# Side-chain recognition between a nanobody and a thioester dehydrase

The target is a thioester dehydrase from Alteromonadales.

Target sequence: MTDLVKTEPEIMAVTAIEHGVRLILKVPEDLDYFQGHFPGAPILAGVVQLDWAMRLASEYLLKAPFHHIQLQVLKFQVVITPGMTLTLDFQHGQGNKFSFIYRSNKGVHASGRVVYER

Starting nanobody, numbered sequentially along the chain: EVQLVESGGGVVQPGRSLRLSCAASGFTYDYSSTHWVRQAPGKGLEWIGNINSGGSTFYNPSLKSLVTISRDDSTNTLYLQMNSLRAEDTAIYYCAREEIYKSGGGIILSYEMYWGKGTLVTVSS

Here is the predicted structure of the unmutated complex.
């Protein structure tokens, strides 16, 4: 059983977009999350993709912590693997909502909508 | 239909222990990972740990000494044992399950993730 030390994406760029923000992320090949997930087929766990999205939204989109969440329209379509470069787009929705979408040249990897409270 | 149902939450005093359960149904794949995740008020999601289909467990280093993940395959139930609870452990606790179907050639044919409704744990005097 191995301690998790390397757990974060590399943020390569942060750019304003209409109603939101775009991050360019690199998935480090040596993330500890790949240990045991899965042998011979390293895949970034969907819960990690969510964790990154929530923390990065708090820091770069909302620039504030948020209290409660409800996850809507959560989809995981194309696996994220070591070494990928991803675009993570955040966009404000109506009310206390935002969306996130992970993309690469392989298409949409994951997406969802977050309902939050202040 | 795939379902995950967490239970065992409630109000507990600081320093006590609590065991949460995650009952799973509808799952047929052997290539899987099941996680515990929590969200405290005003905070993002915090990954607690997971257990994969082979039985190996992995933990968030900040929580490793306080939690244990186990499962009972005969009942398809995942457990989270939490010890020495603190006020900061107040959160909604979720279980989440990932399943991967691969072809005989190793090509990933599907990736599915299921998320429970959560169970509230409140640690207060």
């Amino acid at each position: 059983m191995t301690d998790l030390v390397k757990t974060e994406p590399e943020i390569m760029a942060v750019t304003a977009i209409e109603h939101g923000v775009r991050l360019i992320l690199k998935v480090p090949e040596d993330l500890d999350y790949f240990q045991g997930h899965f042998p011979g087929a390293p895949i970034l766990a969907g819960v990690v993709q969510l964790d990154w999205a929530m923390r990065l939204a708090s820091e770069y989109l909302l620039k504030a912590p948020f209290h409660h969440i409800q996850l809507q329209v959560l989809k995981f379509q194309v696996v994220i693997t070591p070494g990928m470069t991803l675009t993570l787009d955040f966009q404000h929705g109506q009310g206390n909502k935002f969306s996130f979408i992970y993309r690469s040249n392989k298409g949409v990897h994951a997406s969802g909508r977050v309902v939050y409270e202040r | 239909e795939v379902q995950l149902v967490e239970s065992g939450g409630g109000v507990v005093q600081p320093g006590r222990s609590l065991r949460l359960s995650c009952a799973a149904s509808g799952f047929t794949y052997d290539y899987s990972s099941t996680h515990w995740v929590r969200q405290a008020p005003g905070k993002g999601l915090e990954w607690i740990g997971n257990i994969n289909s082979g039985g190996s467990t992995f933990y968030n280093p900040s929580l490793k000494s306080l939690v244990t993940i186990s499962r009972d395959d005969s009942t398809n139930t995942l457990y989270l044992q939490m010890n020495s609870l603190r006020a900061e452990d107040t959160a909604i606790y979720y279980c989440a399950r990932e399943e991967i179907y691969k072809s005989g050639g190793g090509i990933i044919l599907s990736y599915e993730m299921y998320w429970g409704k959560g169970t509230l744990v409140t640690v207060s005097s």

Every structure and binding effect described here is computed, and none is measured.

## 1. I100F

Binder I100, in CDR3, rests against target F38 and I43. In a word, the prediction for I100F is better, and this variant becomes the template, the design on which further changes are made.

F100 keeps both partners, and its larger aromatic ring probably covers this hydrophobic patch more fully. Nearby, binder Y111 shifts its hydrogen bond from the backbone of target G46 to target Q49.

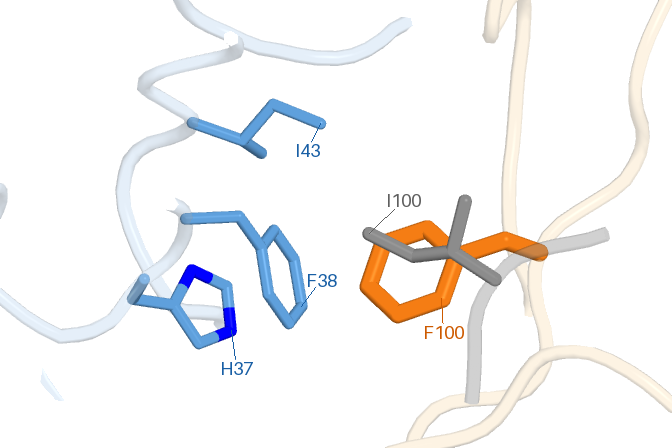
I100F beside target H37, F38 and I43, with the old side chain gray, the new one orange and target residues blue. In every panel, a dashed line is a polar contact in that particular model; some don't hold up in repeat predictions, and the text doesn't count them.

## 2. F58N and M113Q

Binder F58, in CDR2, lies on target G36, while M113, in CDR3, meets target G46, V47 and F76. Once modelled, the pair is judged detrimental, and the template stands.

N58 finds no lasting partner, and Q113 loses target V47. Polar amides may replace these nonpolar contacts poorly, although this trial cannot apportion the cost.

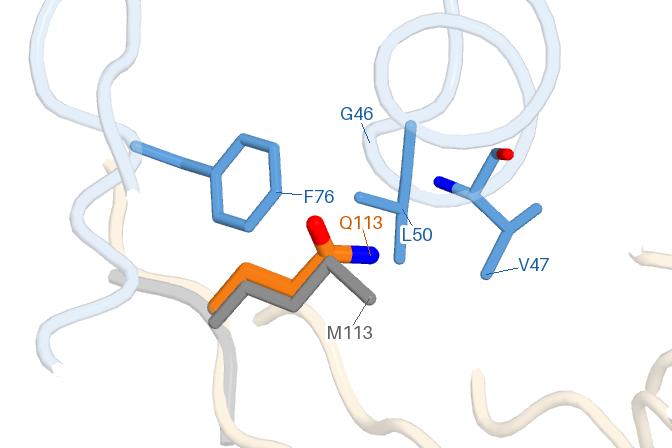
M113Q with target G46, V47, L50 and F76.

## 3. S110N and Y111L

In CDR3, S110 grazes target Q77 to V79. Y111 contacts target F76 and V79, hydrogen-bonds to Q49 and pairs backbones with Q77. The predicted verdict is reduced binding, so neither change is kept.

L111 retains only target F76, and N110 just brushes target Q77. Leucine lacks tyrosine's reach and hydroxyl, a plausible but unisolated cause.

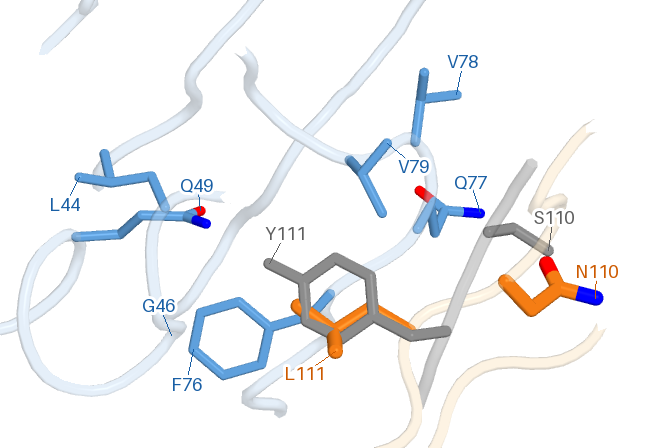
Y111L and S110N with target Q49, F76, Q77 and V79.

## 4. N52D and E98R

Binder N52, in CDR2, touches target F38. E98, in CDR3, sits against target A45 and hydrogen-bonds to target H37 and the G46 backbone. With both changes, we can expect far looser binding, and the template is retained.

No reliable bound arrangement emerges. Arginine puts a bulky, positive donor where an acceptor served, which probably breaks those bonds, though D52 may contribute.

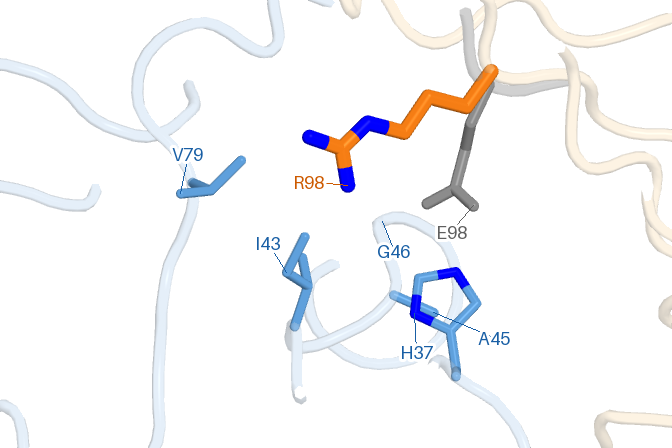
E98R, overlaid on the template's pose, with target H37, A45 and G46.

## 5. F58N and M113P

Binder F58 covers target G36, and M113 spans target G46, V47 and F76. These substitutions greatly reduce predicted affinity and are dropped.

The variant cannot be placed with confidence. Only position 113 differs from trial 2, so proline accounts for the steeper fall, perhaps by distorting the CDR3 backbone.

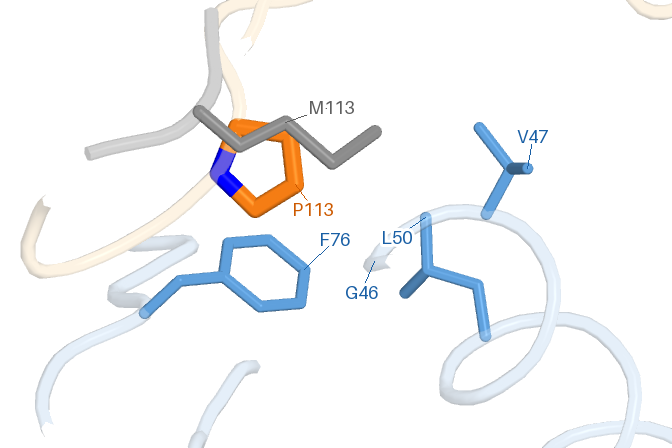
M113P, overlaid on the template's pose, with target G46, V47 and F76.

## 6. I108P and M113Q

In CDR3, I108 leans on target I43, and M113 on target G46, V47 and F76. The one-word prediction is worse, leaving the template in place.

P108 makes no stable contact, and Q113 again misses target V47. Either loss of hydrophobic packing could matter.

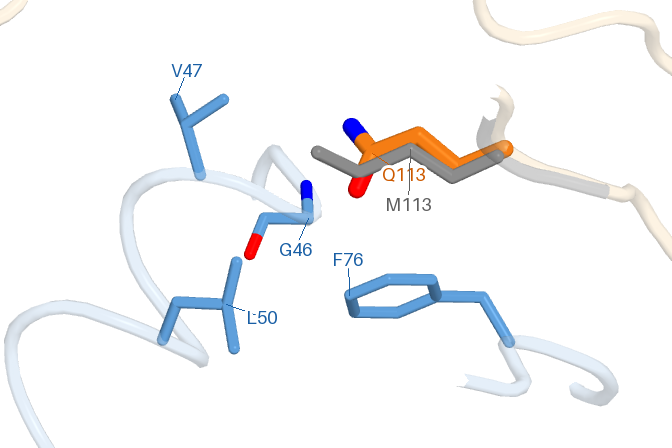
M113Q beside target G46, V47, L50 and F76.

## 7. E98S

Binder E98 bridges target H37 and the G46 backbone with hydrogen bonds. The modelled E98S variant proves severely detrimental and is set aside.

It has no dependable pose. This lone change shows how much rests on E98, probably because serine is uncharged and too short to span both partners.

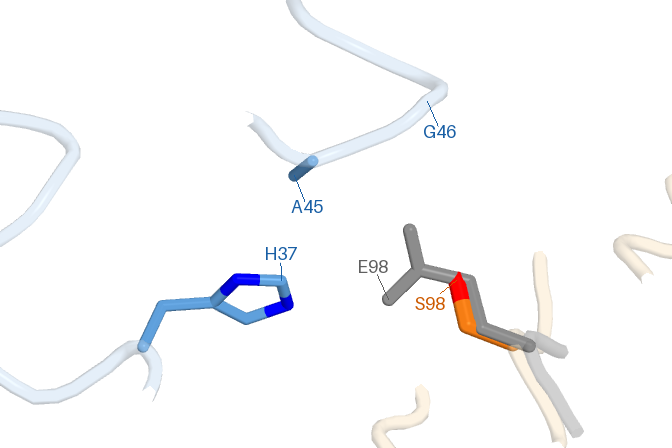
E98S with target H37, A45 and G46.

## 8. F58N and M113E

Binder F58 contacts target G36, and M113 lies over target G46, V47 and F76. The computed verdict is sharply reduced binding, and the template holds.

No convincing complex forms. Comparison with trial 2 isolates glutamate against glutamine, suggesting that burying a charge on this nonpolar surface is costly.

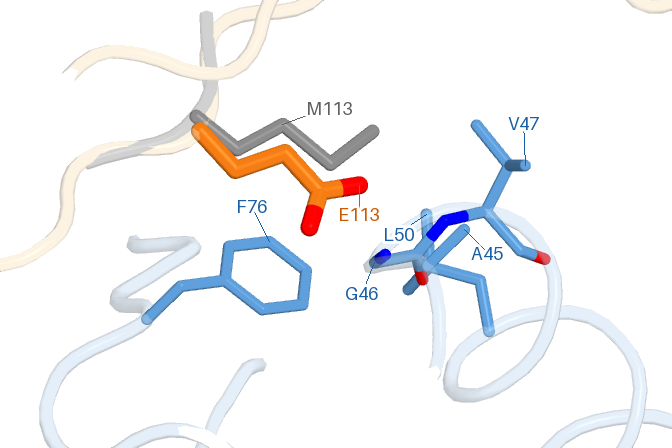
M113E, overlaid on the template's pose, with target G46, V47, L50 and F76.

## 9. F58N

The ring of binder F58 lies against target G36. If we introduce F58N alone, we can expect looser binding, so it is not adopted.

N58 only skims target Q35. Glycine leaves its backbone exposed, which probably suits a flat ring. This change could explain some or all of the loss in trial 2.

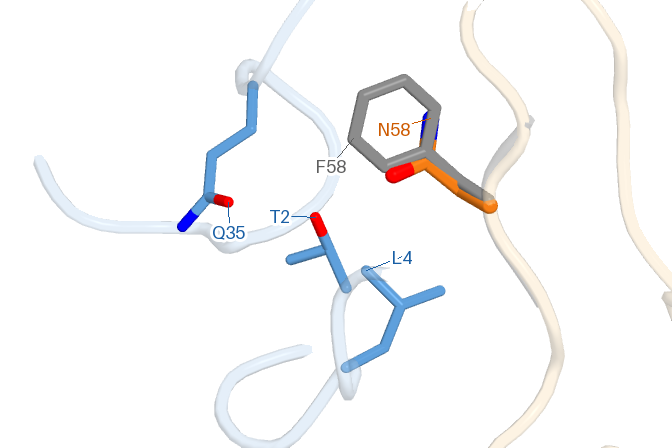
F58N with target T2, L4 and Q35, the old binder overlaid on the new pose.

## 10. S33Y and M113Q

Binder S33, in CDR1, adjoins target F38, and M113 touches target G46, V47 and F76. Together the substitutions lower predicted affinity steeply and are discarded.

The binding geometry is unresolved. Other variants carrying M113Q suffer less, hinting that tyrosine crowds the space beside target F38.

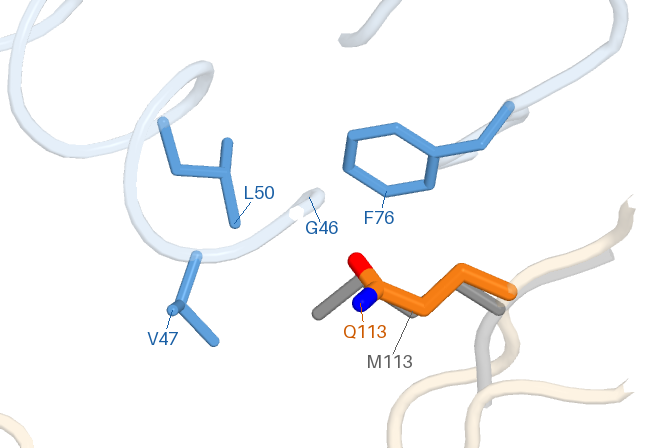
M113Q near target G46, V47, L50 and F76.

## 11. N52I and E98N

Binder N52 meets target F38, and E98 bonds to target H37 and G46. Put briefly, the prediction is much worse, and the template stays.

No trustworthy pose is available to inspect. Shortening and neutralizing residue 98 probably does harm, as with serine, but the share due to I52 is unknown.

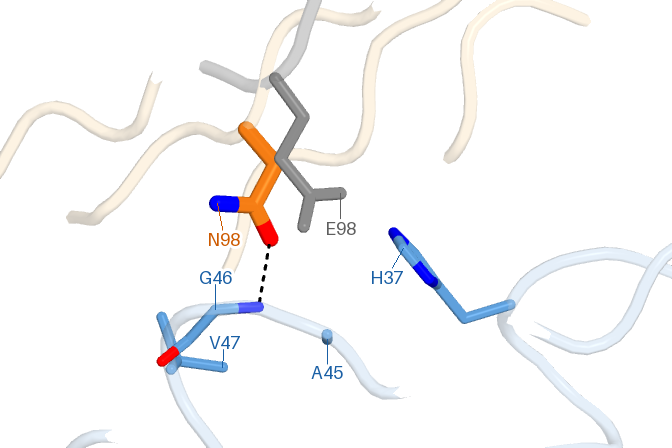
E98N with target H37, A45, G46 and V47.

## 12. N50M and Y111K

Binder N50, in CDR2, scarcely reaches target G36 and H37, while Y111 engages target Q49, F76, Q77 and V79. The modelled pair is judged roughly inconsequential, and the template is unchanged.

K111 holds no steady contact, but M50 settles against target H37, which also gains a hydrogen bond from binder S33. Gains there may offset the missing tyrosine.

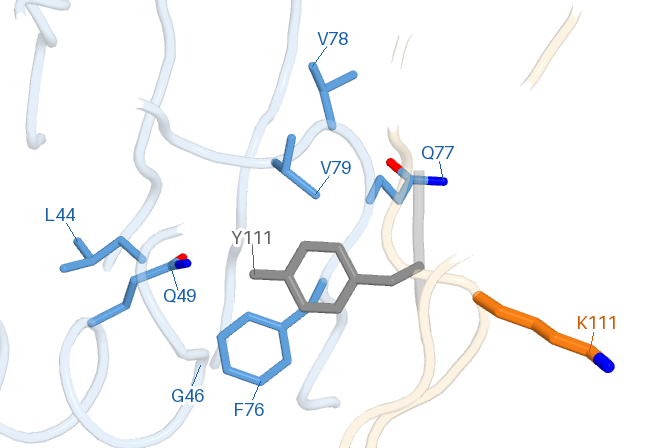
Y111K with target Q49, F76, Q77 and V79.

## 13. F58Q and M113I

Binder F58 rests on target G36, and M113 on target G46, V47 and F76. The verdict is weaker predicted binding, and neither change is carried forward.

Q58 touches target L4 and Y33 and hydrogen-bonds to the backbones of target D32, Y33 and Q35. I113 loses target V47. The new bonds apparently fail to repay the lost packing, perhaps because polar groups must first shed water.

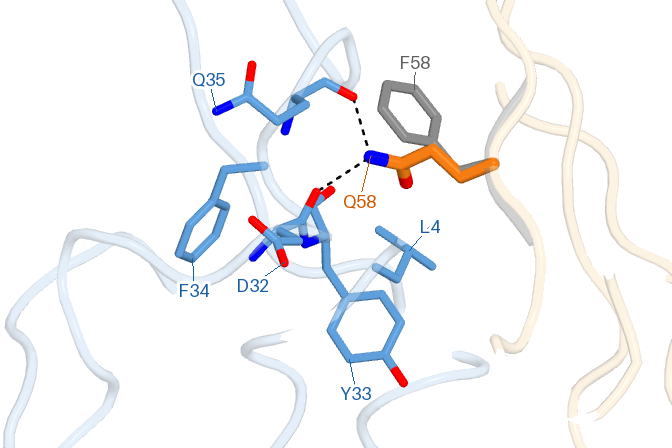
F58Q with target L4, D32, Y33 and Q35, the old binder overlaid on the new pose.

## 14. S32W and F58Y

Binder S32, in CDR1, has no regular target partner, and F58 touches target G36. With both changes, we can expect tighter binding, and this variant becomes the template.

Y58 keeps target G36 and extends to target P39, while binder H35 gains contact with target H37. W32 remains unengaged, making the tyrosine the likelier contributor, although an indirect effect of tryptophan is possible.

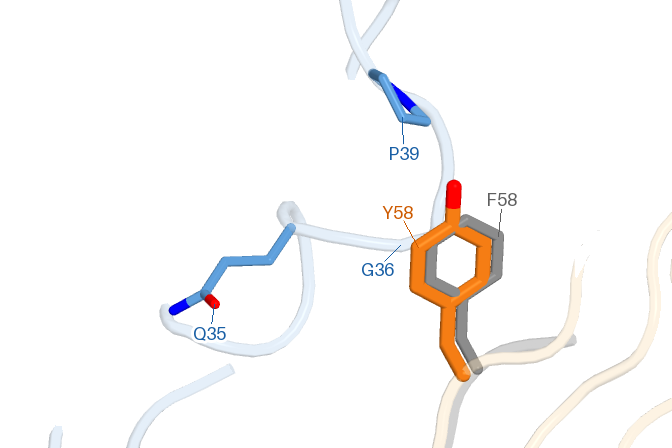
F58Y with target Q35, G36 and P39.

## 15. E98D and G106N

In CDR3, E98 engages target H37, A45 and G46, whereas G106 has no lasting contact. The substitutions greatly diminish predicted affinity and are not kept.

D98 hardly reaches those partners, and N106 finds none. Aspartate keeps the charge but is one carbon shorter, suggesting that charge without reach is insufficient. An effect of losing the flexible glycine cannot be excluded.

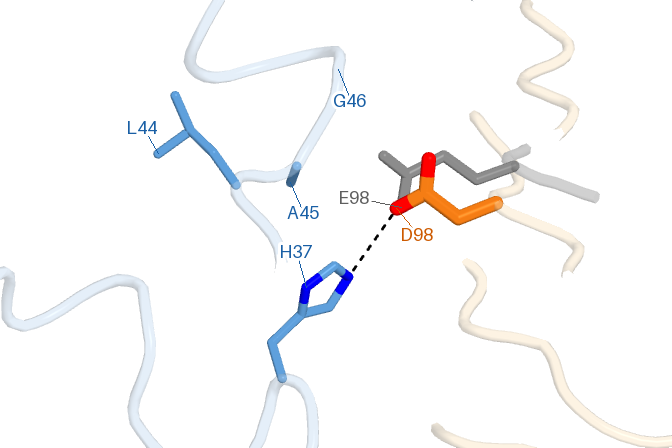
E98D with target H37, A45 and G46.

## 16. H35D and N50L

Binder H35, in CDR1, contacts target H37 and V47, and N50 now hydrogen-bonds to the backbone of target G36. In short, the prediction is far better, and both changes enter the template.

D35 hydrogen-bonds to target H37 and still touches V47. L50 presses against target G36 and H37, and binder W47 gains target Y33 and H37. An acceptor and a nonpolar cover plausibly complement the target histidine together, but neither change is tested alone.

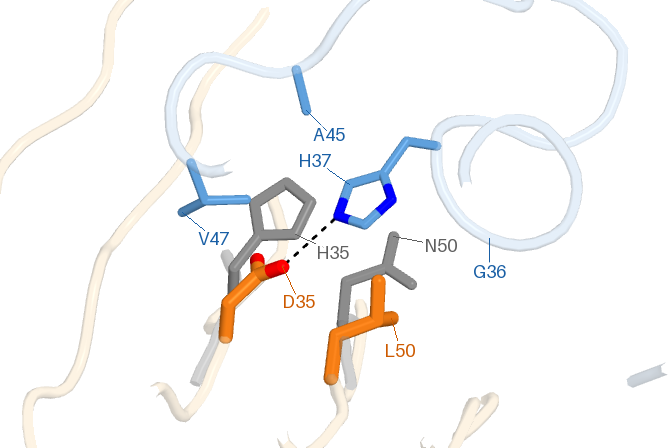
H35D and N50L with target G36, H37, A45 and V47.

## What this target wants from a binder

The best design comes from trial 16 and carries S32W, H35D, N50L, F58Y and I100F. It is predicted to bind far better than the start, with a confidently modelled interface.

Final sequence: EVQLVESGGGVVQPGRSLRLSCAASGFTYDYWSTDWVRQAPGKGLEWIGLINSGGSTYYNPSLKSLVTISRDDSTNTLYLQMNSLRAEDTAIYYCAREEFYKSGGGIILSYEMYWGKGTLVTVSS

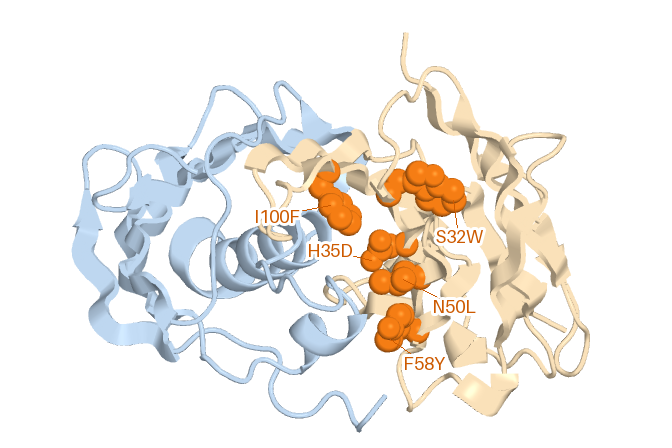
The final complex, with the target pale blue, the binder pale orange and side chains that differ from the start as orange spheres.

The predictions favor a precise polar center: glutamate at binder position 98, long enough to reach target H37 and the G46 backbone, supported by binder D35 and L50 together.

Around it, they favor aromatic and nonpolar side chains: F100 on target F38, Y58 on target G36 and P39, I108 on target I43, and M113 on target V47 and F76. Y111 suits the surface around target F76, though its replacement is tolerated alongside N50M. Binder framework residues L45, W47 and W115 add packing but are not varied.

The predictions disfavor shortening residue 98, replacing the ring at 58 with an amide, and placing proline or a negative charge at 113. Less certainly, they also disfavor bulk at 33. Extra hydrogen bonds do not guarantee a better prediction when they come at the expense of nonpolar contact.